The target is a DUF3298 domain-containing protein from Mycobacteriaceae.

Target sequence: MRISALALAATATFLSLAPAASAQQSCGALGGTPDVTGICRIHEVGAGYERTAAFPVDYPDQQAVADFLAQDRDGFVGWVDKFGRGRGYEETVTPTMYRSARTQSLVLKIVDPTGLAHEGHPDIRYRTFTYGAGGPITIDTLFGPGSDPAAILTPVVQHALKARNAALIEPDRGSYRNFAITDDAVTFFFGESQLVGNGGPLTVAVPVGELGGRLHG

Starting nanobody, numbered sequentially along the chain: EVQLVESGGGLVQPGGSLRLSCAASGFTSKKYYDSWVRQAPGKGLEWIGRIDSGGYTKYNPSLKSLVTISRDNSKNTLYLQMNSLRAEDTATYYCARKEFSRDPSGYPYKDYWGQGTTVTVSS

Backbone model:
């Protein structure tokens, strides 16, 4: 019989990949159910609305994701309660993961039906989270403490947007808050309403080489 | 305290024109867009159009020949010009602002609504 070592290896593999207890509680607290692929899936139907959201249970900063999704849900449901008379609204939140050798980025794409009342069509919004060896990476830490991210990014990003007949309104560090990191690029995500000109939602991939080694972490 | 206050509503005859105003006060960000929305009696909200802080407009295709949205930045005031008014244009008219947060850690926007101004089109 040749299977005793195989049983130990298989058991260790499964146990070492199990999500943390706080990750399981965050999914349940948001009204979600983890699926077999490790995605927390949320489906909520209420008076005048339907909400479908998902996020990976193995993203390291579960509390940041849960806090955003709770705020987003409450904002959407509160809006429907207050202003949604005569209409059913559907919100979706779809996750995409980006990875580099040292980081993970979660990109949430929100199809926001409150834009039907404001713009006559659903609004595309983004919320991103990036996690490295030292914890969360934000626009304030992407280039190191005390950096000026707008001074670094605006020349490159506005140039790329101009080629697409779009521009940011008064760009500042908050304009670049949504990003994801891969080995080759930092990609910035802009929702439809953030842009002037021929605007739909856009992304701008900035090659790491164009940042002159200024990335921190 | 931030506020949006609509004005200029009232009784108007069919075929007439009316300009509504929306005064914005207490806002410090230029990262926003403003919308006009109306609600006829017994009906849901109907989007009329929007204008962003850079002046770019979009309109409900059903209404675009009848309305013009503009803004006077010196008065911090949004306008809705309506022409060739008919009985079906009778509604409460709201302005709304979606303001994008400058704080990267918080929720990305806030949604503000005025109290509304009533337009009645009747002979």

All structures and effects on binding described here are computed predictions, not laboratory measurements.

## Design 1

Problem: How does p.Asp52Gly/p.Gly54Asp, in the binder's CDR2, compare with the start?

Solution: Predicted affinity is about the same, so the start remains the running best. Binder Asp52 only grazes target Val196, and the new Asp54 takes over that marginal contact.

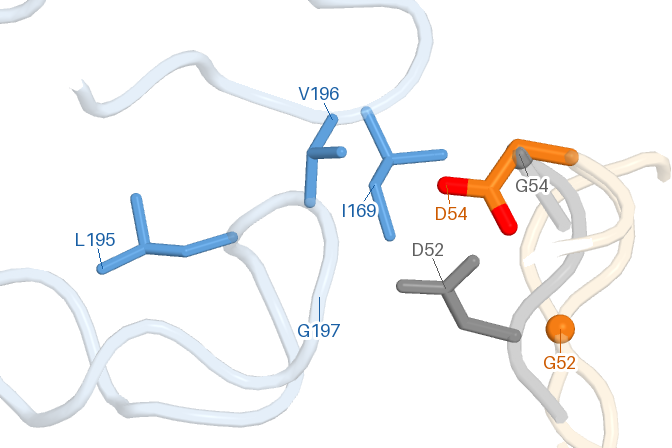
The p.Asp52Gly/p.Gly54Asp sites near target Val196 and Gly197, with old side chains gray, new ones orange and target residues blue. Throughout, dashed lines are the polar contacts of just the one model drawn; the description keeps to bonds found in a majority of the models.

## Design 2

Problem: What follows from p.Lys30Ser/p.Gly54Lys, in CDR1 and CDR2?

Solution: Expected binding hardly changes, and neither mutation is kept. The binder loses Lys30's contact with target Glu170, while its new Lys54 brushes the same residue.

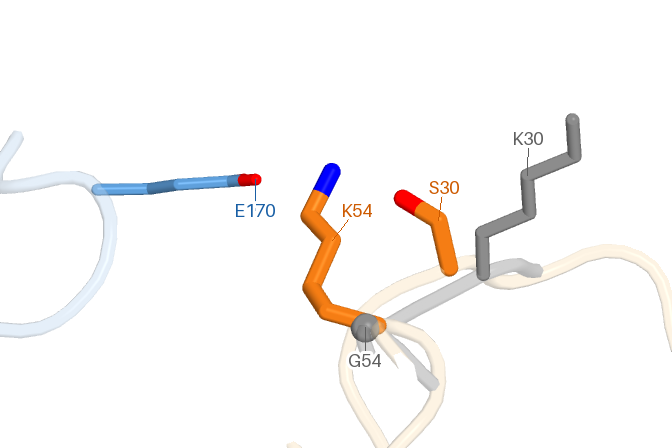
The p.Lys30Ser/p.Gly54Lys sites near target Glu170, with the old binder overlaid on the new pose.

## Design 3

Problem: What happens when p.Pro104Gln/p.Pro108Trp replaces both CDR3 prolines?

Solution: Predicted affinity falls, and the start stays. Binder Pro104 rests against target Ile139 and Arg173, whereas Gln104 finds no steady partner. Although binder Trp108 leans on target Arg177, backbone hydrogen bonds from binder positions 104 and 106 to that arginine disappear. One or both prolines may hold the loop in shape.

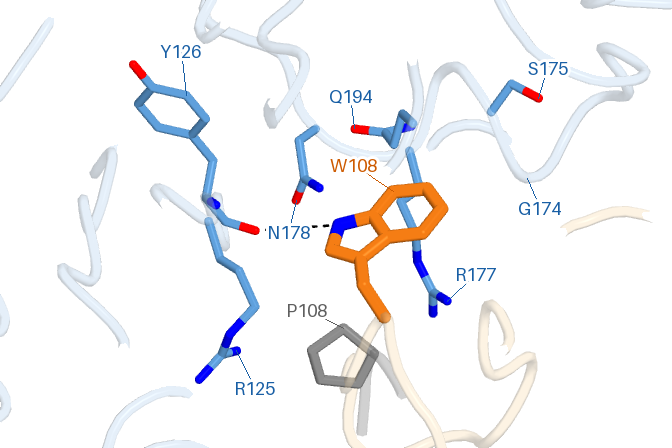
The p.Pro108Trp site with target Arg125, Arg177 and Gln194.

## Design 4

Problem: How does the binder fare with p.Lys98Arg/p.Arg102Ser in CDR3?

Solution: It is expected to be a stronger binder and becomes the running best. Binder Arg98 keeps the salt bridge to target Asp123 and lies against Leu116 instead of His118, though near the like-charged target Arg125. Binder Ser102 gives up a salt bridge to target Asp172. The pose shifts, bringing binder Trp113 onto target Leu116 and binder Pro108 onto target Arg177. This new fit may explain the gain, but neither mutation can be credited alone.

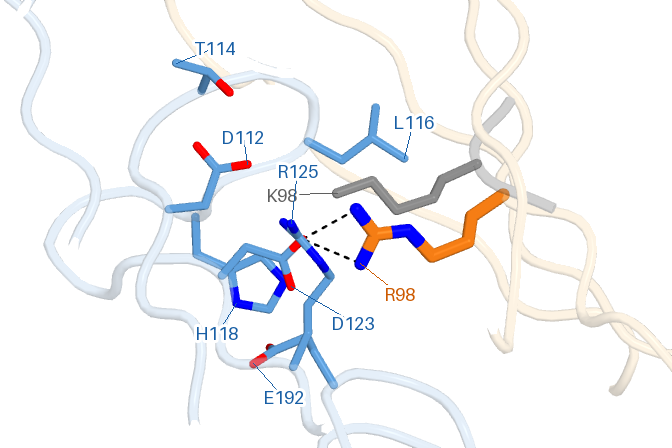
The p.Lys98Arg site among target Leu116, His118, Asp123 and Arg125.

## Design 5

Problem: What comes of p.Tyr33Asp/p.Tyr107Pro, which replaces tyrosines in CDR1 and CDR3?

Solution: Predicted affinity rises, and both mutations carry forward. Binder Tyr33 touches target Leu116 and Ser193, while Asp33 only skims Ser193. Binder position 107 trades contacts with target Phe68 and Arg125 for a backbone hydrogen bond to Arg177. Elsewhere, binder Arg50 bonds to target Asn198, and binder Arg98 is no longer close to target Arg125. Smaller side chains may let the loops settle more comfortably.

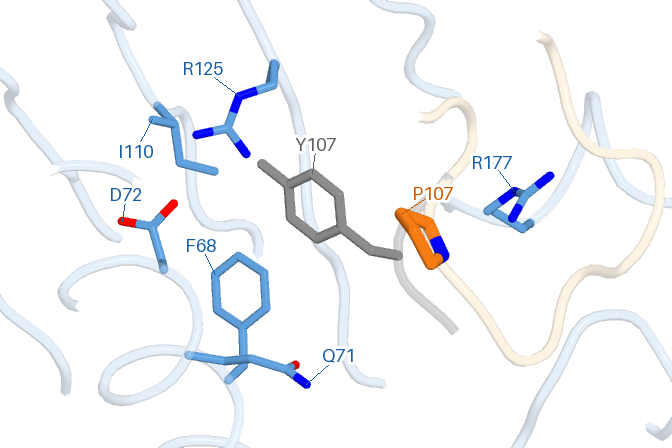
The p.Tyr107Pro site with target Phe68, Arg125 and Arg177.

## Design 6

Problem: What is the effect of p.Pro104Ala/p.Tyr109Glu in CDR3?

Solution: A weaker binder is expected, so the running best stands. Binder Ala104 makes only glancing contacts where proline fits against target Ile139, Arg173 and Gly174, and binder Ser102 loses its backbone bond to that glycine. Binder Glu109 exchanges tyrosine's hydrogen bond to target Asp123 for a salt bridge to Arg125, apparently too little to compensate.

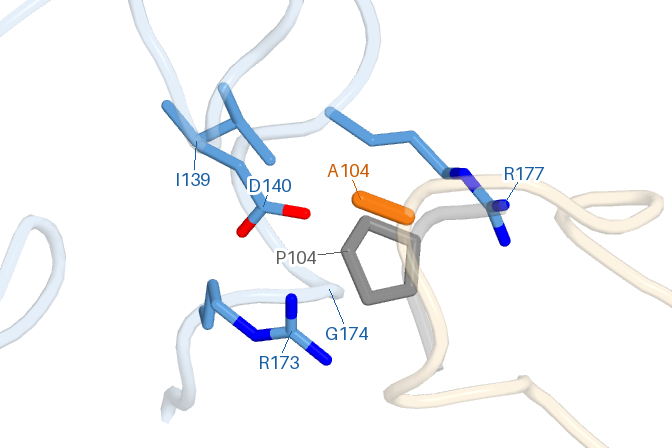
The p.Pro104Ala site beside target Ile139, Arg173 and Gly174.

## Design 7

Problem: How does the CDR3 pair p.Tyr109Ser/p.Asp111Ile compare with the running best?

Solution: Predicted affinity drops, and the pair is set aside. Binder Ser109 loses tyrosine's contacts with target Asp123 and Arg125, and the loop's hold on target Gly174 loosens. These losses seem to outweigh binder Ile111's closer fit against target Gly115 and Leu116.

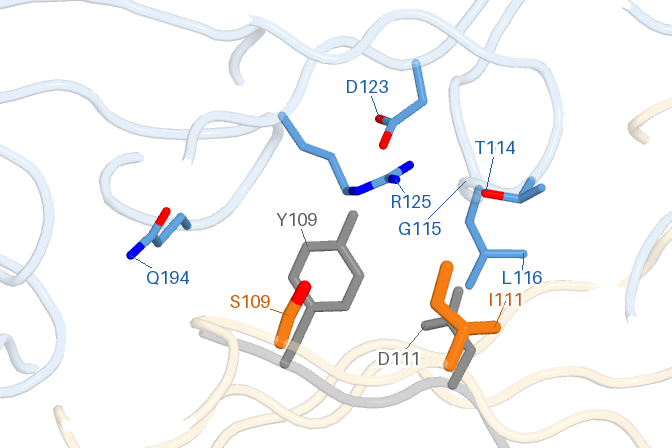
The p.Tyr109Ser/p.Asp111Ile sites with target Gly115, Leu116, Asp123 and Arg125.

## Design 8

Problem: What happens when p.Ser101Trp/p.Pro107Tyr puts two aromatic residues into CDR3?

Solution: Predicted affinity falls sharply, and neither is kept. Binder Trp101 meets target Gly174, Ser175 and Gln194, while binder Tyr107 reaches target Phe68, Asp72 and Arg125. However, both positions lose backbone bonds to target Arg177, and binder Pro104 leaves target Ile139 and Arg173. The added bulk probably displaces the loop.

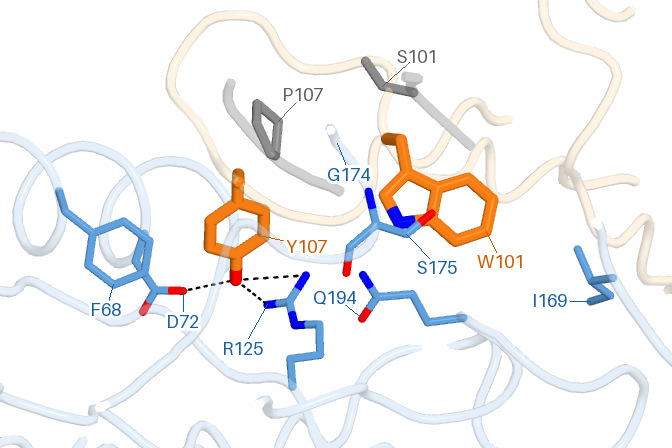
The p.Ser101Trp/p.Pro107Tyr sites with target Phe68, Arg125, Gly174 and Gln194.

## Design 9

Problem: What does p.Ala96Asp/p.Arg98Lys do at the base of CDR3?

Solution: This design is expected to be a much weaker binder and is dropped. Binder Lys98 preserves the salt bridge to target Asp123, but binder Asp96 loses alanine's contact with target Leu116. Binder Tyr94 also parts from target Phe83. A charge beside the hydrophobic leucine is plausibly costly, though losing the arginine may contribute.

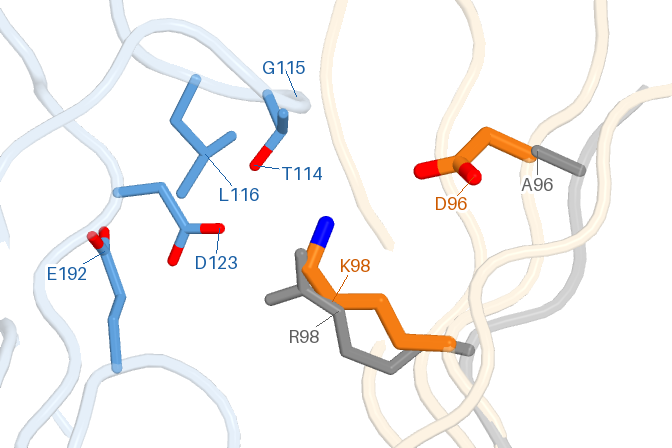
The p.Ala96Asp/p.Arg98Lys sites near target Leu116 and Asp123.

## Design 10

Problem: Where does p.Asp33Leu/p.Pro108Asp, in CDR1 and CDR3, leave the binder?

Solution: Predicted affinity stays roughly level, and the running best is unchanged. Binder Leu33 sits more closely against target Ser193, and binder Asp108 forms a salt bridge with target Arg177 but loses proline's contact with Gln194. Binder Ala96 also leaves target Leu116, so gains and losses may cancel.

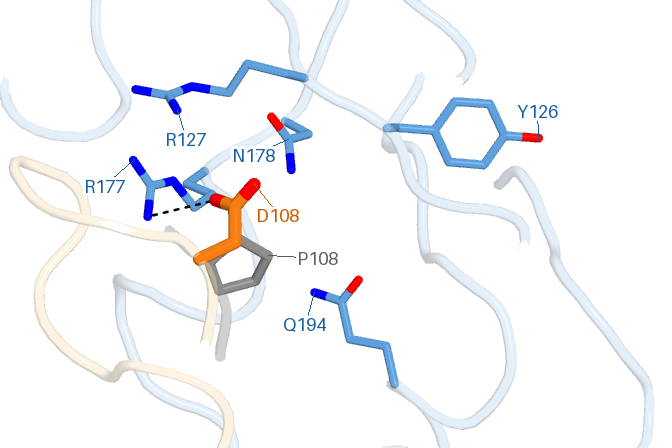
The p.Pro108Asp site with target Arg177 and Gln194.

## Design 11

Problem: What results from the neighboring CDR3 mutations p.Pro107Glu/p.Pro108Tyr?

Solution: Similar binding is expected, and neither carries forward. Binder Glu107 adds a salt bridge to target Arg127, while binder Tyr108 covers target Arg177 and Gln194 as proline does. Binder Phe100 loses contact with that glutamine, perhaps offsetting the new charge pair.

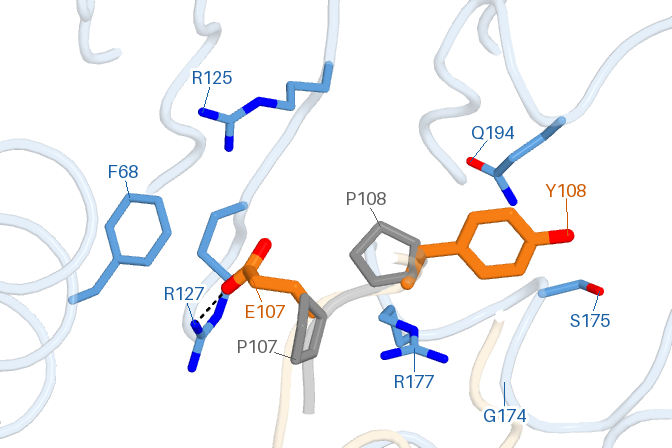
The p.Pro107Glu/p.Pro108Tyr sites with target Arg127, Arg177 and Gln194.

## Design 12

Problem: How does the binder respond to p.Ser35His/p.Pro104Lys, in CDR1 and CDR3?

Solution: There is a large fall in predicted affinity, so the running best holds. Binder His35 draws closer to target Leu116, and binder Lys104 forms a salt bridge with target Asp140. Yet proline's fit against target Ile139, Arg173 and Gly174 is gone, and binder Pro108 leaves target Arg177 and Gln194. A charge pair seems a poor substitute for a well-seated loop.

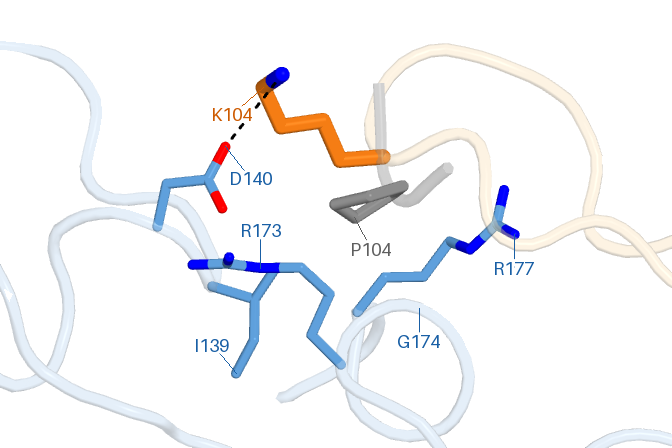
The p.Pro104Lys site beside target Ile139, Asp140 and Arg173.

## Design 13

Problem: What is the outcome of p.Lys58Leu/p.Pro107Asp, in CDR2 and CDR3?

Solution: A stronger binder is expected, and it becomes the running best. Binder Leu58 nestles against target His118 and Asn198, where lysine only grazes Asn198. Binder Asp107 keeps the backbone bond to target Arg177 and adds a salt bridge to Arg127, while binder Arg50 gains one to target Glu192. Glutamate reaches Arg127 in design 11 without a net gain, so that bridge alone may not explain the result.

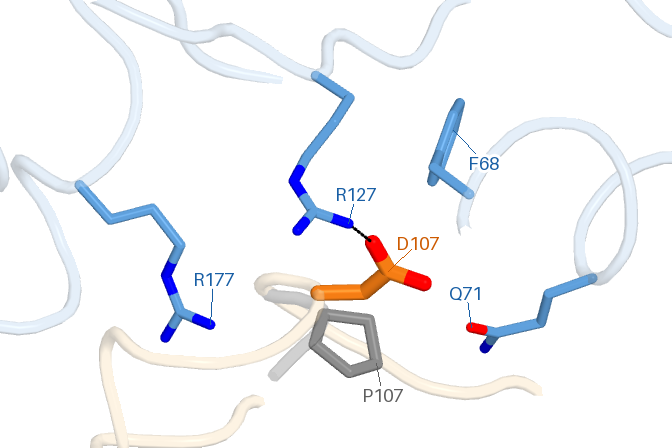
The p.Pro107Asp site with target Arg127 and Arg177.

## Design 14

Problem: What does p.Ser102His/p.Pro104Glu do in CDR3?

Solution: Predicted affinity falls steeply, and both mutations are discarded. Binder His102 gains a hydrogen bond to target Asp172. Binder Glu104 bonds through its backbone to target Arg177 but abandons Ile139, Arg173 and Gly174, and binder Arg50 loses target Glu192. Removing the proline is again the likely cost.

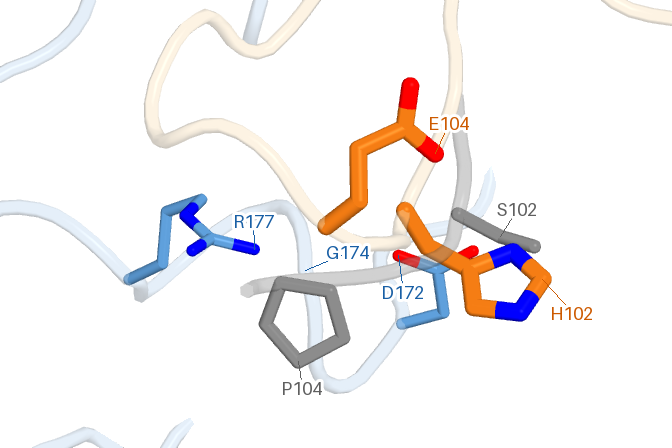
The p.Ser102His/p.Pro104Glu sites near target Asp172, Gly174 and Arg177, with the old binder overlaid on the new pose.

## Design 15

Problem: How does p.Phe100Gln/p.Pro108Asp, in CDR3, compare with the running best?

Solution: It is expected to be a far weaker binder and is not kept. Binder Gln100 still touches target Gln194 but replaces ring packing against Ser193 with a hydrogen bond to its backbone. Binder Asp108 bonds to target Arg177 and Asn178 while leaving Gln194. Because Asp108 is tolerated in design 10, suspicion falls on losing the phenylalanine, although the backgrounds differ.

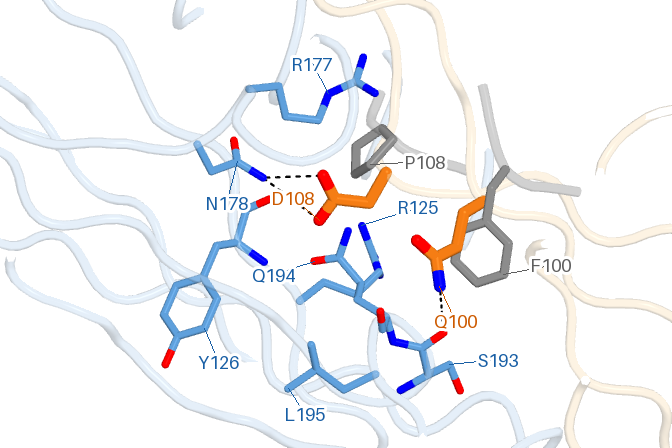
The p.Phe100Gln/p.Pro108Asp sites with target Arg177, Asn178, Ser193 and Gln194.

## What the predictions favor

The overall best is design 13, which carries p.Tyr33Asp/p.Lys58Leu/p.Lys98Arg/p.Arg102Ser/p.Tyr107Asp and is expected to be a far stronger binder than the start.

Final sequence: EVQLVESGGGLVQPGGSLRLSCAASGFTSKKYDDSWVRQAPGKGLEWIGRIDSGGYTLYNPSLKSLVTISRDNSKNTLYLQMNSLRAEDTATYYCARREFSSDPSGDPYKDYWGQGTTVTVSS

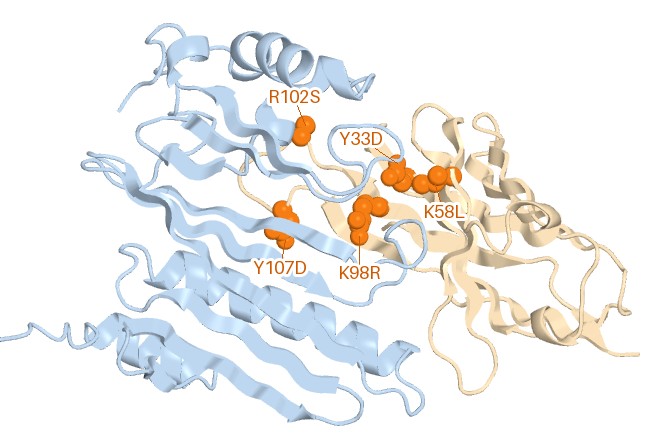
The final complex, with the target pale blue, the binder pale orange and side chains that differ from the start as orange spheres.

Because mutations come in pairs, preferences at single positions are inferences. The predictions favor a CDR3 that offers target Arg177 backbone hydrogen bonds from binder positions 101, 103, 106 and 107. They favor proline at binder position 104, against target Ile139, Arg173 and Gly174, and aromatic rings at binder positions 100 and 109, against target Ser193 and Arg125 respectively. Binder Arg50, Arg98 and Asp107 supply complementary charges for target Glu192, Asp123 and Arg127.

Nonpolar side chains complete the interface: binder Ala96 and Trp113 meet target Leu116, binder Leu45 and Trp113 meet target Trp79 and Phe83, and binder Trp47 and Leu58 meet target His118.

In the binder, the predictions argue against replacing Pro104, Phe100 or Tyr109, placing a charge at 96, or adding bulk at both 101 and 107. A new salt bridge does not appear to repay the cost of unseating CDR3.